# Changes to a minibinder against a SnoaL-like domain-containing protein

Target, a SnoaL-like domain-containing protein from Actinomycetota: MGPYEKIIRSYFNACSEGEDTDISAHFSDDATIFDTNHPPVVGKPEIGVFWLKIRSKWQNAKWFVHRVVEDGETAAIEWAMTGDSQETSFVIHGSEHYEFKDGLIFEIRQYWTFDPSNLGGGLISYPYGESGRLGDESFD

Starting minibinder, 82 residues: GLDEYIDEKREELVEEMEEIIEEAKATDDEDEKEELKERVDKVMDKYHAIKRLAVEGGSDAVMDLQAAMFVAKLRFDKAMAQ

Computed backbone of the complex, before any changes:
Amino acid sequence: MGPYEKIIRSYFNACSEGEDTDISAHFSDDATIFDTNHPPVVGKPEIGVFWLKIRSKWQNAKWFVHRVVEDGETAAIEWAMTGDSQETSFVIHGSEHYEFKDGLIFEIRQYWTFDPSNLGGGLISYPYGESGRLGDESFD
Amino acid sequence: GLDEYIDEKREELVEEMEEIIEEAKATDDEDEKEELKERVDKVMDKYHAIKRLAVEGGSDAVMDLQAAMFVAKLRFDKAMAQ
């Protein structure tokens, strides 16, 4: 496991289980998260608070890293987020790109979509969770 | 302001979706199901217009709007699959 993959998986664990300061500890002071569905989140403390706010909207919210590719001080990942709300459970899939600076996350560019024909944004007909595929713990 | 407007529109859209969801739970008729799909499409058109306003205006209320509409659509799809 490469050093940036370790940072990303630690960051995701903090989003699922940690406090806002556990989350923000992964970011440079001037870090920015860009997203396809909302305005950018700018700043280290703001990013920590943002993820706690998102997590609080759902029962049992969890974030999972599936696949990581890293090269130099950059990485690309596939991820999932699961949760419960009222009478339903859901999964959201996405991908994102990382730029690192001095061992900290400096920028994330998040790609995920709300599409009525593919609501969670997952790959159509992909065998999530099967052996050797995204969602299989030994593969992720 | 913009945040309050987006929140108000979110509530209206959720109410529309709740009515459609309850109708979807009550019917097995394919013609009625098709009409419900068309009504959801119209709600989604309204949602996208309101989301565009929220994003362009930098509104923090966009997050609540997206979450509510995501849940509403999941509930509708589940009701239609019965």

The target's site combined a hydrophobic patch (Trp58, Phe90, Ile92, Phe114, Pro116, Leu119) with polar residues such as Asn37, His38, Lys57 and Glu87. The binder met it mainly through helix 3, with further contacts from helix 2. None of these binders was made or assayed, so every structure and outcome is a prediction.

Step 1. M69H changed a methionine in binder helix 3 that only grazed target Phe114. The variant ranked far worse than the starting design. It could not be placed reliably on the target. So slight a contact hardly explained this, though the position may need a nonpolar side chain.

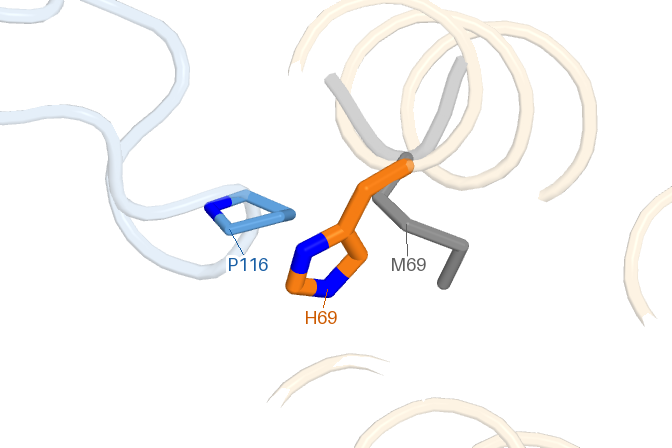
M69H near target Pro116, with the old side chain gray, the new one orange and target residues blue. Dashes in these pictures mark polar contacts in a single prediction; only those that persist from model to model count as bonds in the text.

Step 2. V71D replaced a helix 3 valine that lay against target Trp58 and Ser85. This ranked better and became the running best. Asp71 kept the Trp58 contact, and binder Gln66 gained one with target Phe114. A carboxylate may have suited the polar loop around Ser85.

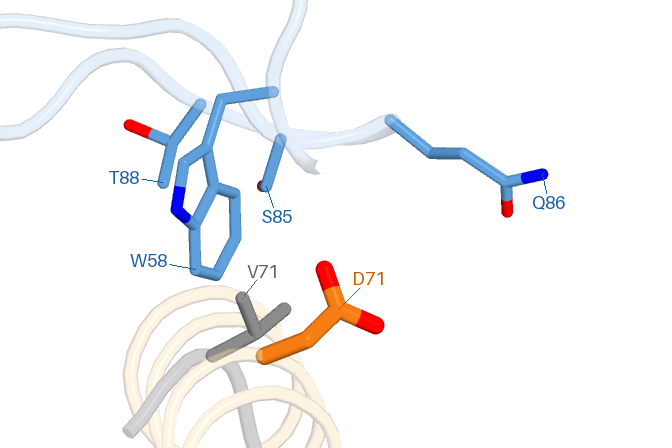
V71D with target Trp58, Ser85, Gln86 and Thr88.

Step 3. L74F put an aromatic ring where a helix 3 leucine touched target Thr88, Phe90 and Leu119. It ranked worse than the running best. No dependable binding mode emerged, perhaps because the rigid ring was too bulky for the space leucine filled.

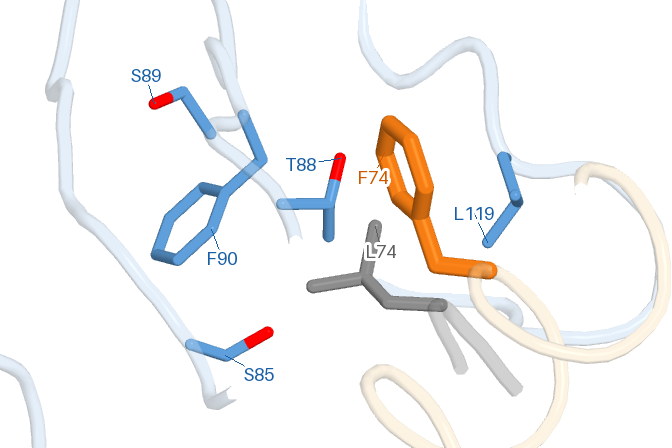
L74F with target Thr88, Phe90 and Leu119.

Step 4. L74D exchanged the same leucine, beside target Phe90 and Leu119, for an acid. The result ranked far worse. The binder's placement was uncertain, and the likely cost was burying a charge against hydrophobic side chains.

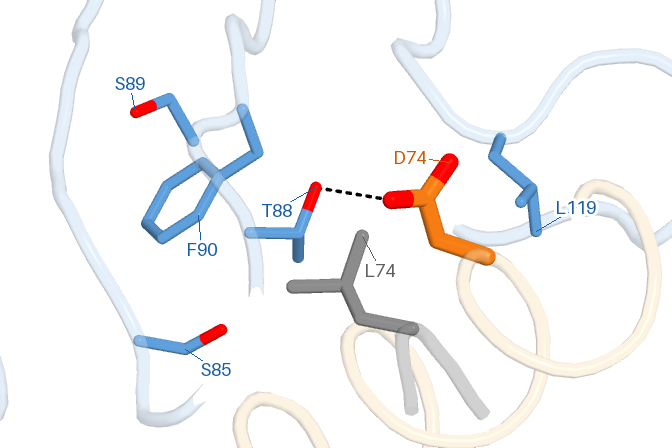
L74D with target Thr88, Phe90 and Leu119.

Step 5. Q66R changed a helix 3 glutamine that rested on target Asn37 and Phe114. The design ranked worse. Arg66 still met Asn37 but touched target Trp112 in place of Phe114. A longer, charged side chain may have fitted less well between the polar loop and these rings.

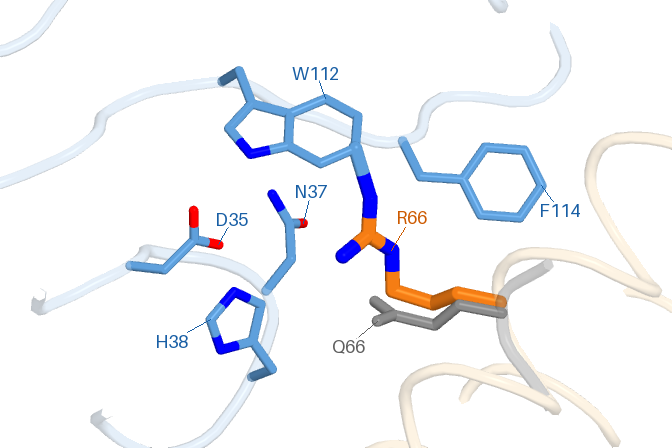
Q66R with target Asn37, Trp112 and Phe114.

Step 6. F70P replaced the helix 3 phenylalanine nestled among target Trp58, Phe90, Ile92, Phe114 and Leu119. Proline ranked far worse. No convincing complex was predicted. The change removed the ring from the hydrophobic patch and probably distorted the helix too, since proline has no backbone NH to donate a hydrogen bond.

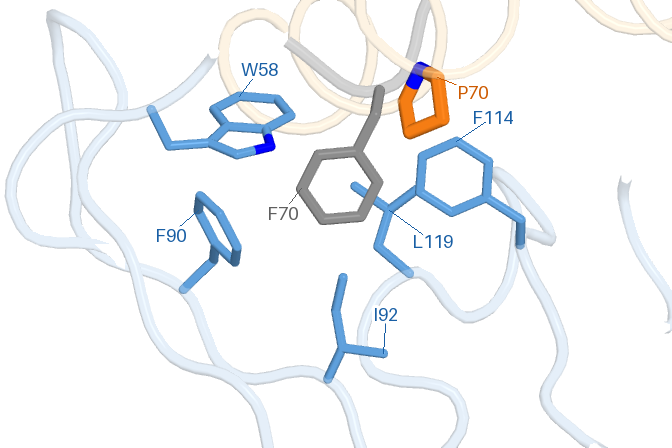
F70P laid onto the earlier design's pose, with target Trp58, Phe90 and Phe114.

Step 7. K73E reversed the charge of a helix 3 lysine that touched target Pro116 and Leu119 and hydrogen-bonded to the Pro116 backbone. The reversal ranked far worse. The model found no trustworthy placement. Glutamate could not donate that bond, and its charge was probably unwelcome beside a carbonyl and nonpolar side chains.

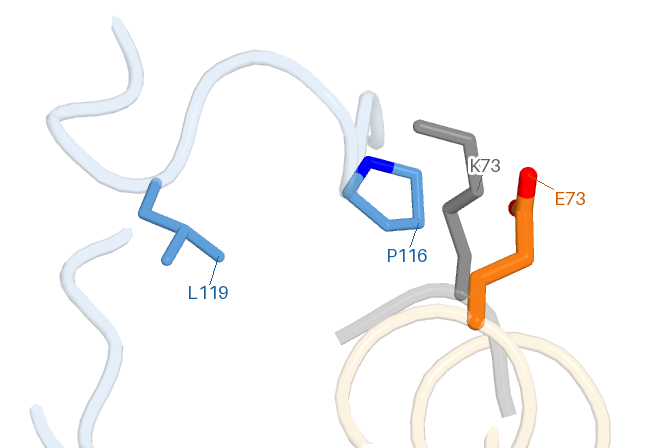
K73E with target Pro116 and Leu119.

Step 8. K73F swapped that lysine, lying along target Pro116 and Leu119, for phenylalanine. The two ranked about the same, and lysine stayed. Phe73 touched target Phe114 and Leu119 without the hydrogen bond. Binder Arg75 gained a salt bridge to target Glu87 while binder Gln66 left Phe114, so gains and losses may have cancelled.

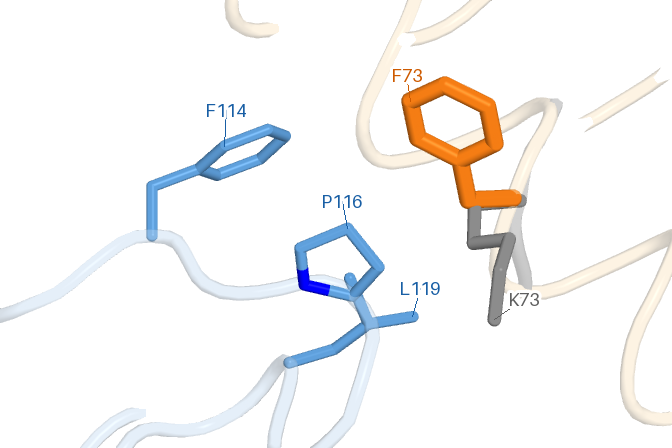
K73F with target Phe114, Pro116 and Leu119.

Step 9. F70N put a small amide in place of the binder's ring in the target's hydrophobic patch. It ranked far worse. The bound arrangement was unresolved. Because asparagine distorts a helix less than proline, the two results together suggested that the large hydrophobic side chain itself mattered.

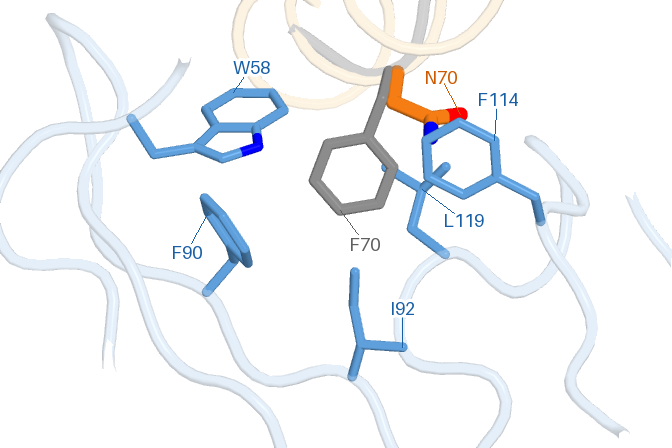
F70N laid onto the earlier design's pose, with target Trp58, Phe90 and Phe114.

Step 10. K73I replaced binder Lys73, which touched target Pro116 and Leu119, with a branched hydrocarbon. The variant ranked better, and K73I joined V71D in the running best. Ile73 kept both contacts without the hydrogen bond, and target Phe114 now met binder Met44 instead of Gln66. Compact nonpolar packing seemed to be worth more here than the bond.

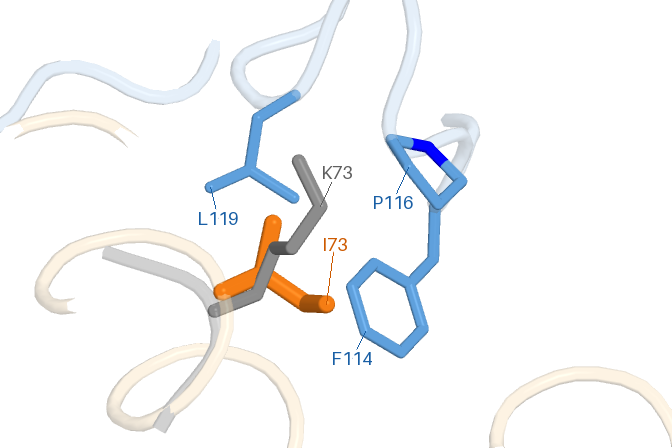
K73I with target Phe114, Pro116 and Leu119.

Step 11. K51E changed a helix 2 lysine that leaned on target Asn37 and hydrogen-bonded to it. With glutamate the design ranked far worse. Glu51 scarcely reached Asn37, and binder Met44 lost target Phe114, although binder Ala67 gained target Trp58. The missing hydrogen bond was a likely cause.

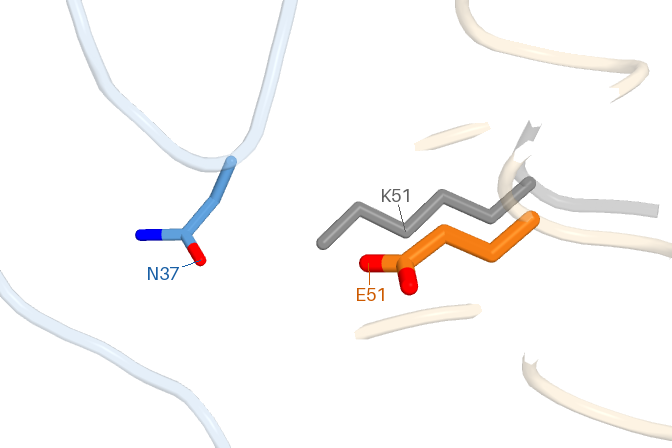
K51E with target Asn37.

Step 12. V62K lengthened and charged a helix 3 side chain that sat against target His38. This ranked far worse. Lys62 kept that contact and bonded to the backbone of target Asn37, but binder Lys51 lost its packing there. The two lysines may have crowded or repelled each other.

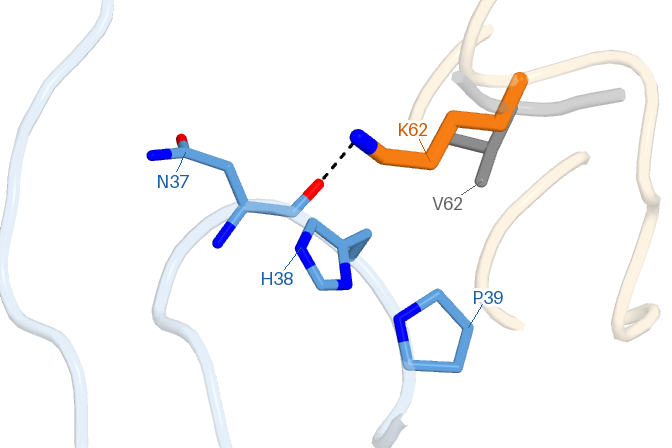
V62K with target Asn37, His38 and Pro39.

Step 13. M69I changed binder Met69, which by now rested on target Phe114. The ranking was essentially unchanged, so methionine was retained. Ile69 made the same contact, suggesting that either aliphatic side chain could serve where histidine had not.

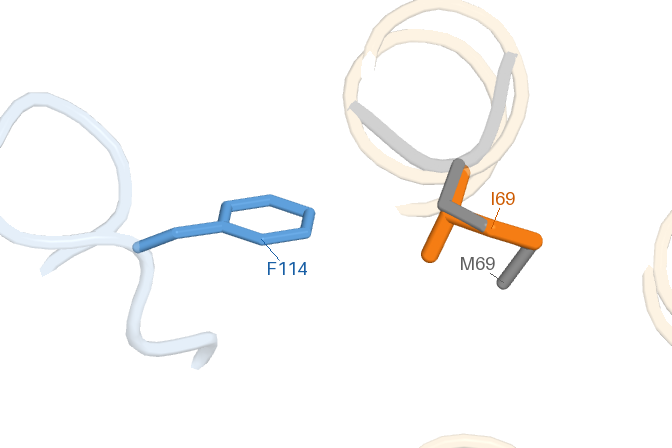
M69I with target Phe114.

Step 14. M44K replaced a helix 2 methionine that covered target Phe114 and Pro116. Lysine ranked worse. It kept Pro116 and hydrogen-bonded to target Ser117, while binder His48 reached Pro116 and binder Asp71 bonded to target Ser85. These additions apparently did not repay the lost hydrophobic contact with Phe114.

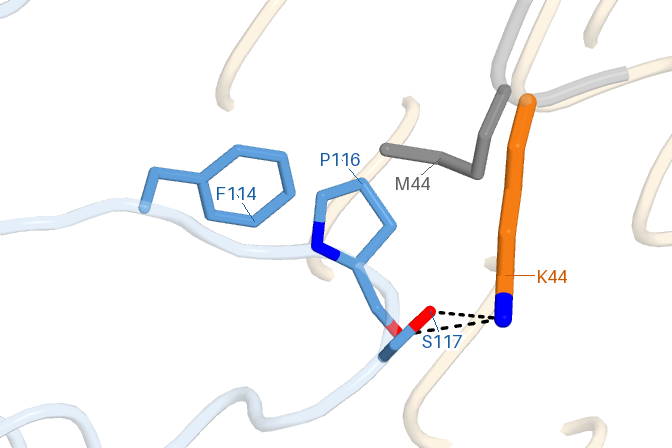
M44K with target Phe114, Pro116 and Ser117.

Step 15. I73Y enlarged the binder isoleucine that touched target Pro116 and Leu119. The variant ranked far worse. Tyr73 added target Phe114, and binder Ala67 and Asp77 gained contacts. However, binder Met44 lost Pro116, Met69 lost Phe114, and Gln66 lost its bond to the backbone of target Asn37. The bulky ring may have shifted the binder.

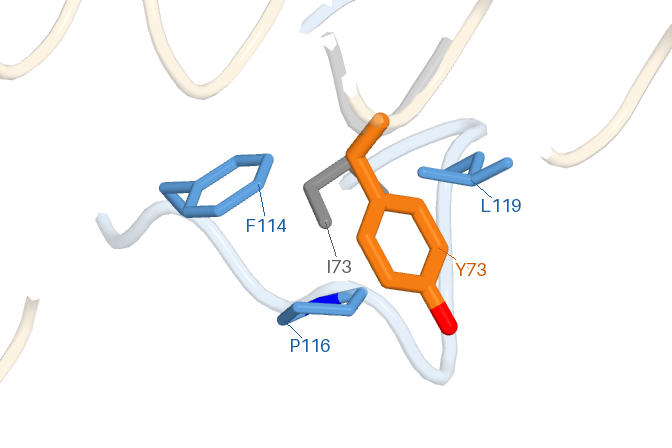
I73Y with target Phe114, Pro116 and Leu119.

Step 16. M63V shortened a helix 3 methionine that then touched target Phe50. It ranked better and was carried forward with V71D+K73I. Val63 met both Phe50 and target His38. Binder Gln66 regained target Phe114 and bonded to the side chain of target Asn37 instead of its backbone, and binder Asp71 bonded to target Ser85. Binder Arg75 lost its packing on target Glu87, and Lys78 its bond to that residue's backbone. The smaller side chain may have let the helix settle more snugly.

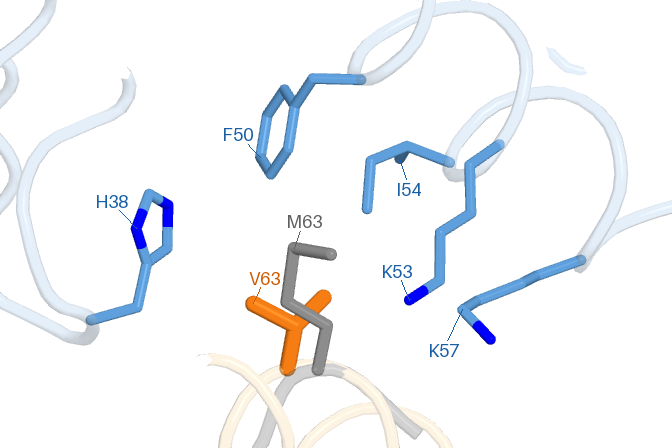
M63V with target His38, Phe50 and Ile54.

Step 17. I73Q put an amide where binder Ile73 now touched target Phe114, Pro116 and Leu119. Glutamine ranked worse. It kept Pro116 and Leu119, but neither it nor binder Met44 reached Phe114, and binder Gln66 lost its bond to target Asn37. A polar tip probably matched this surface less well.

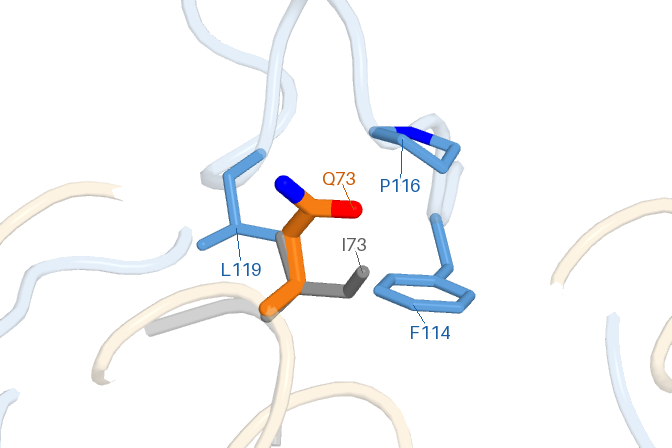
I73Q with target Phe114, Pro116 and Leu119.

The best design overall was M63V+V71D+K73I, which ranked far better than the start and had a confidently predicted interface.

Final sequence: GLDEYIDEKREELVEEMEEIIEEAKATDDEDEKEELKERVDKVMDKYHAIKRLAVEGGSDAVVDLQAAMFDAILRFDKAMAQ

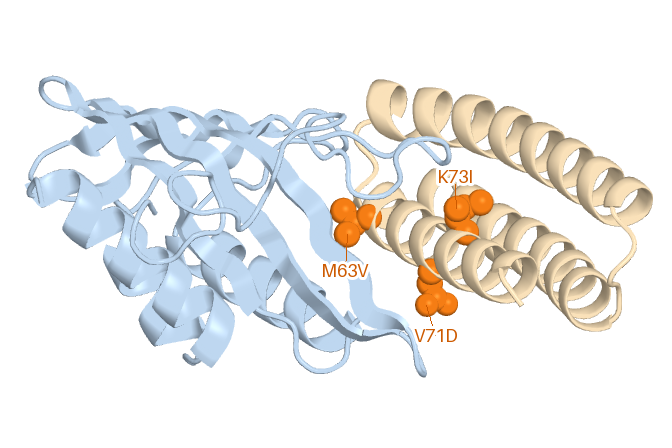
The final complex, with the target pale blue, the binder pale orange and the side chains of M63V+V71D+K73I as orange spheres.

The predictions favored a binder with a hydrophobic center: Phe70 in the target's aromatic patch, Leu74 beside it, and isoleucine at 73 against target Phe114, Pro116 and Leu119. Binder Met44 and a methionine or isoleucine at 69 completed the cover of Phe114. Around that center, they favored binder Lys51 and Gln66 as hydrogen-bonding partners for target Asn37, small valines at 62 and 63 against target His38, and aspartate at 71 near target Ser85. Binder Asp64 and Lys78 formed salt bridges in the final model but were never varied.

The predictions argued against new polar or charged groups at binder positions 44, 69, 70, 73 and 74, and against proline at 70. They also disfavored extra bulk from tyrosine at 73 or phenylalanine at 74 and, around target Asn37, an acid at binder position 51 or a long basic side chain at 62 or 66.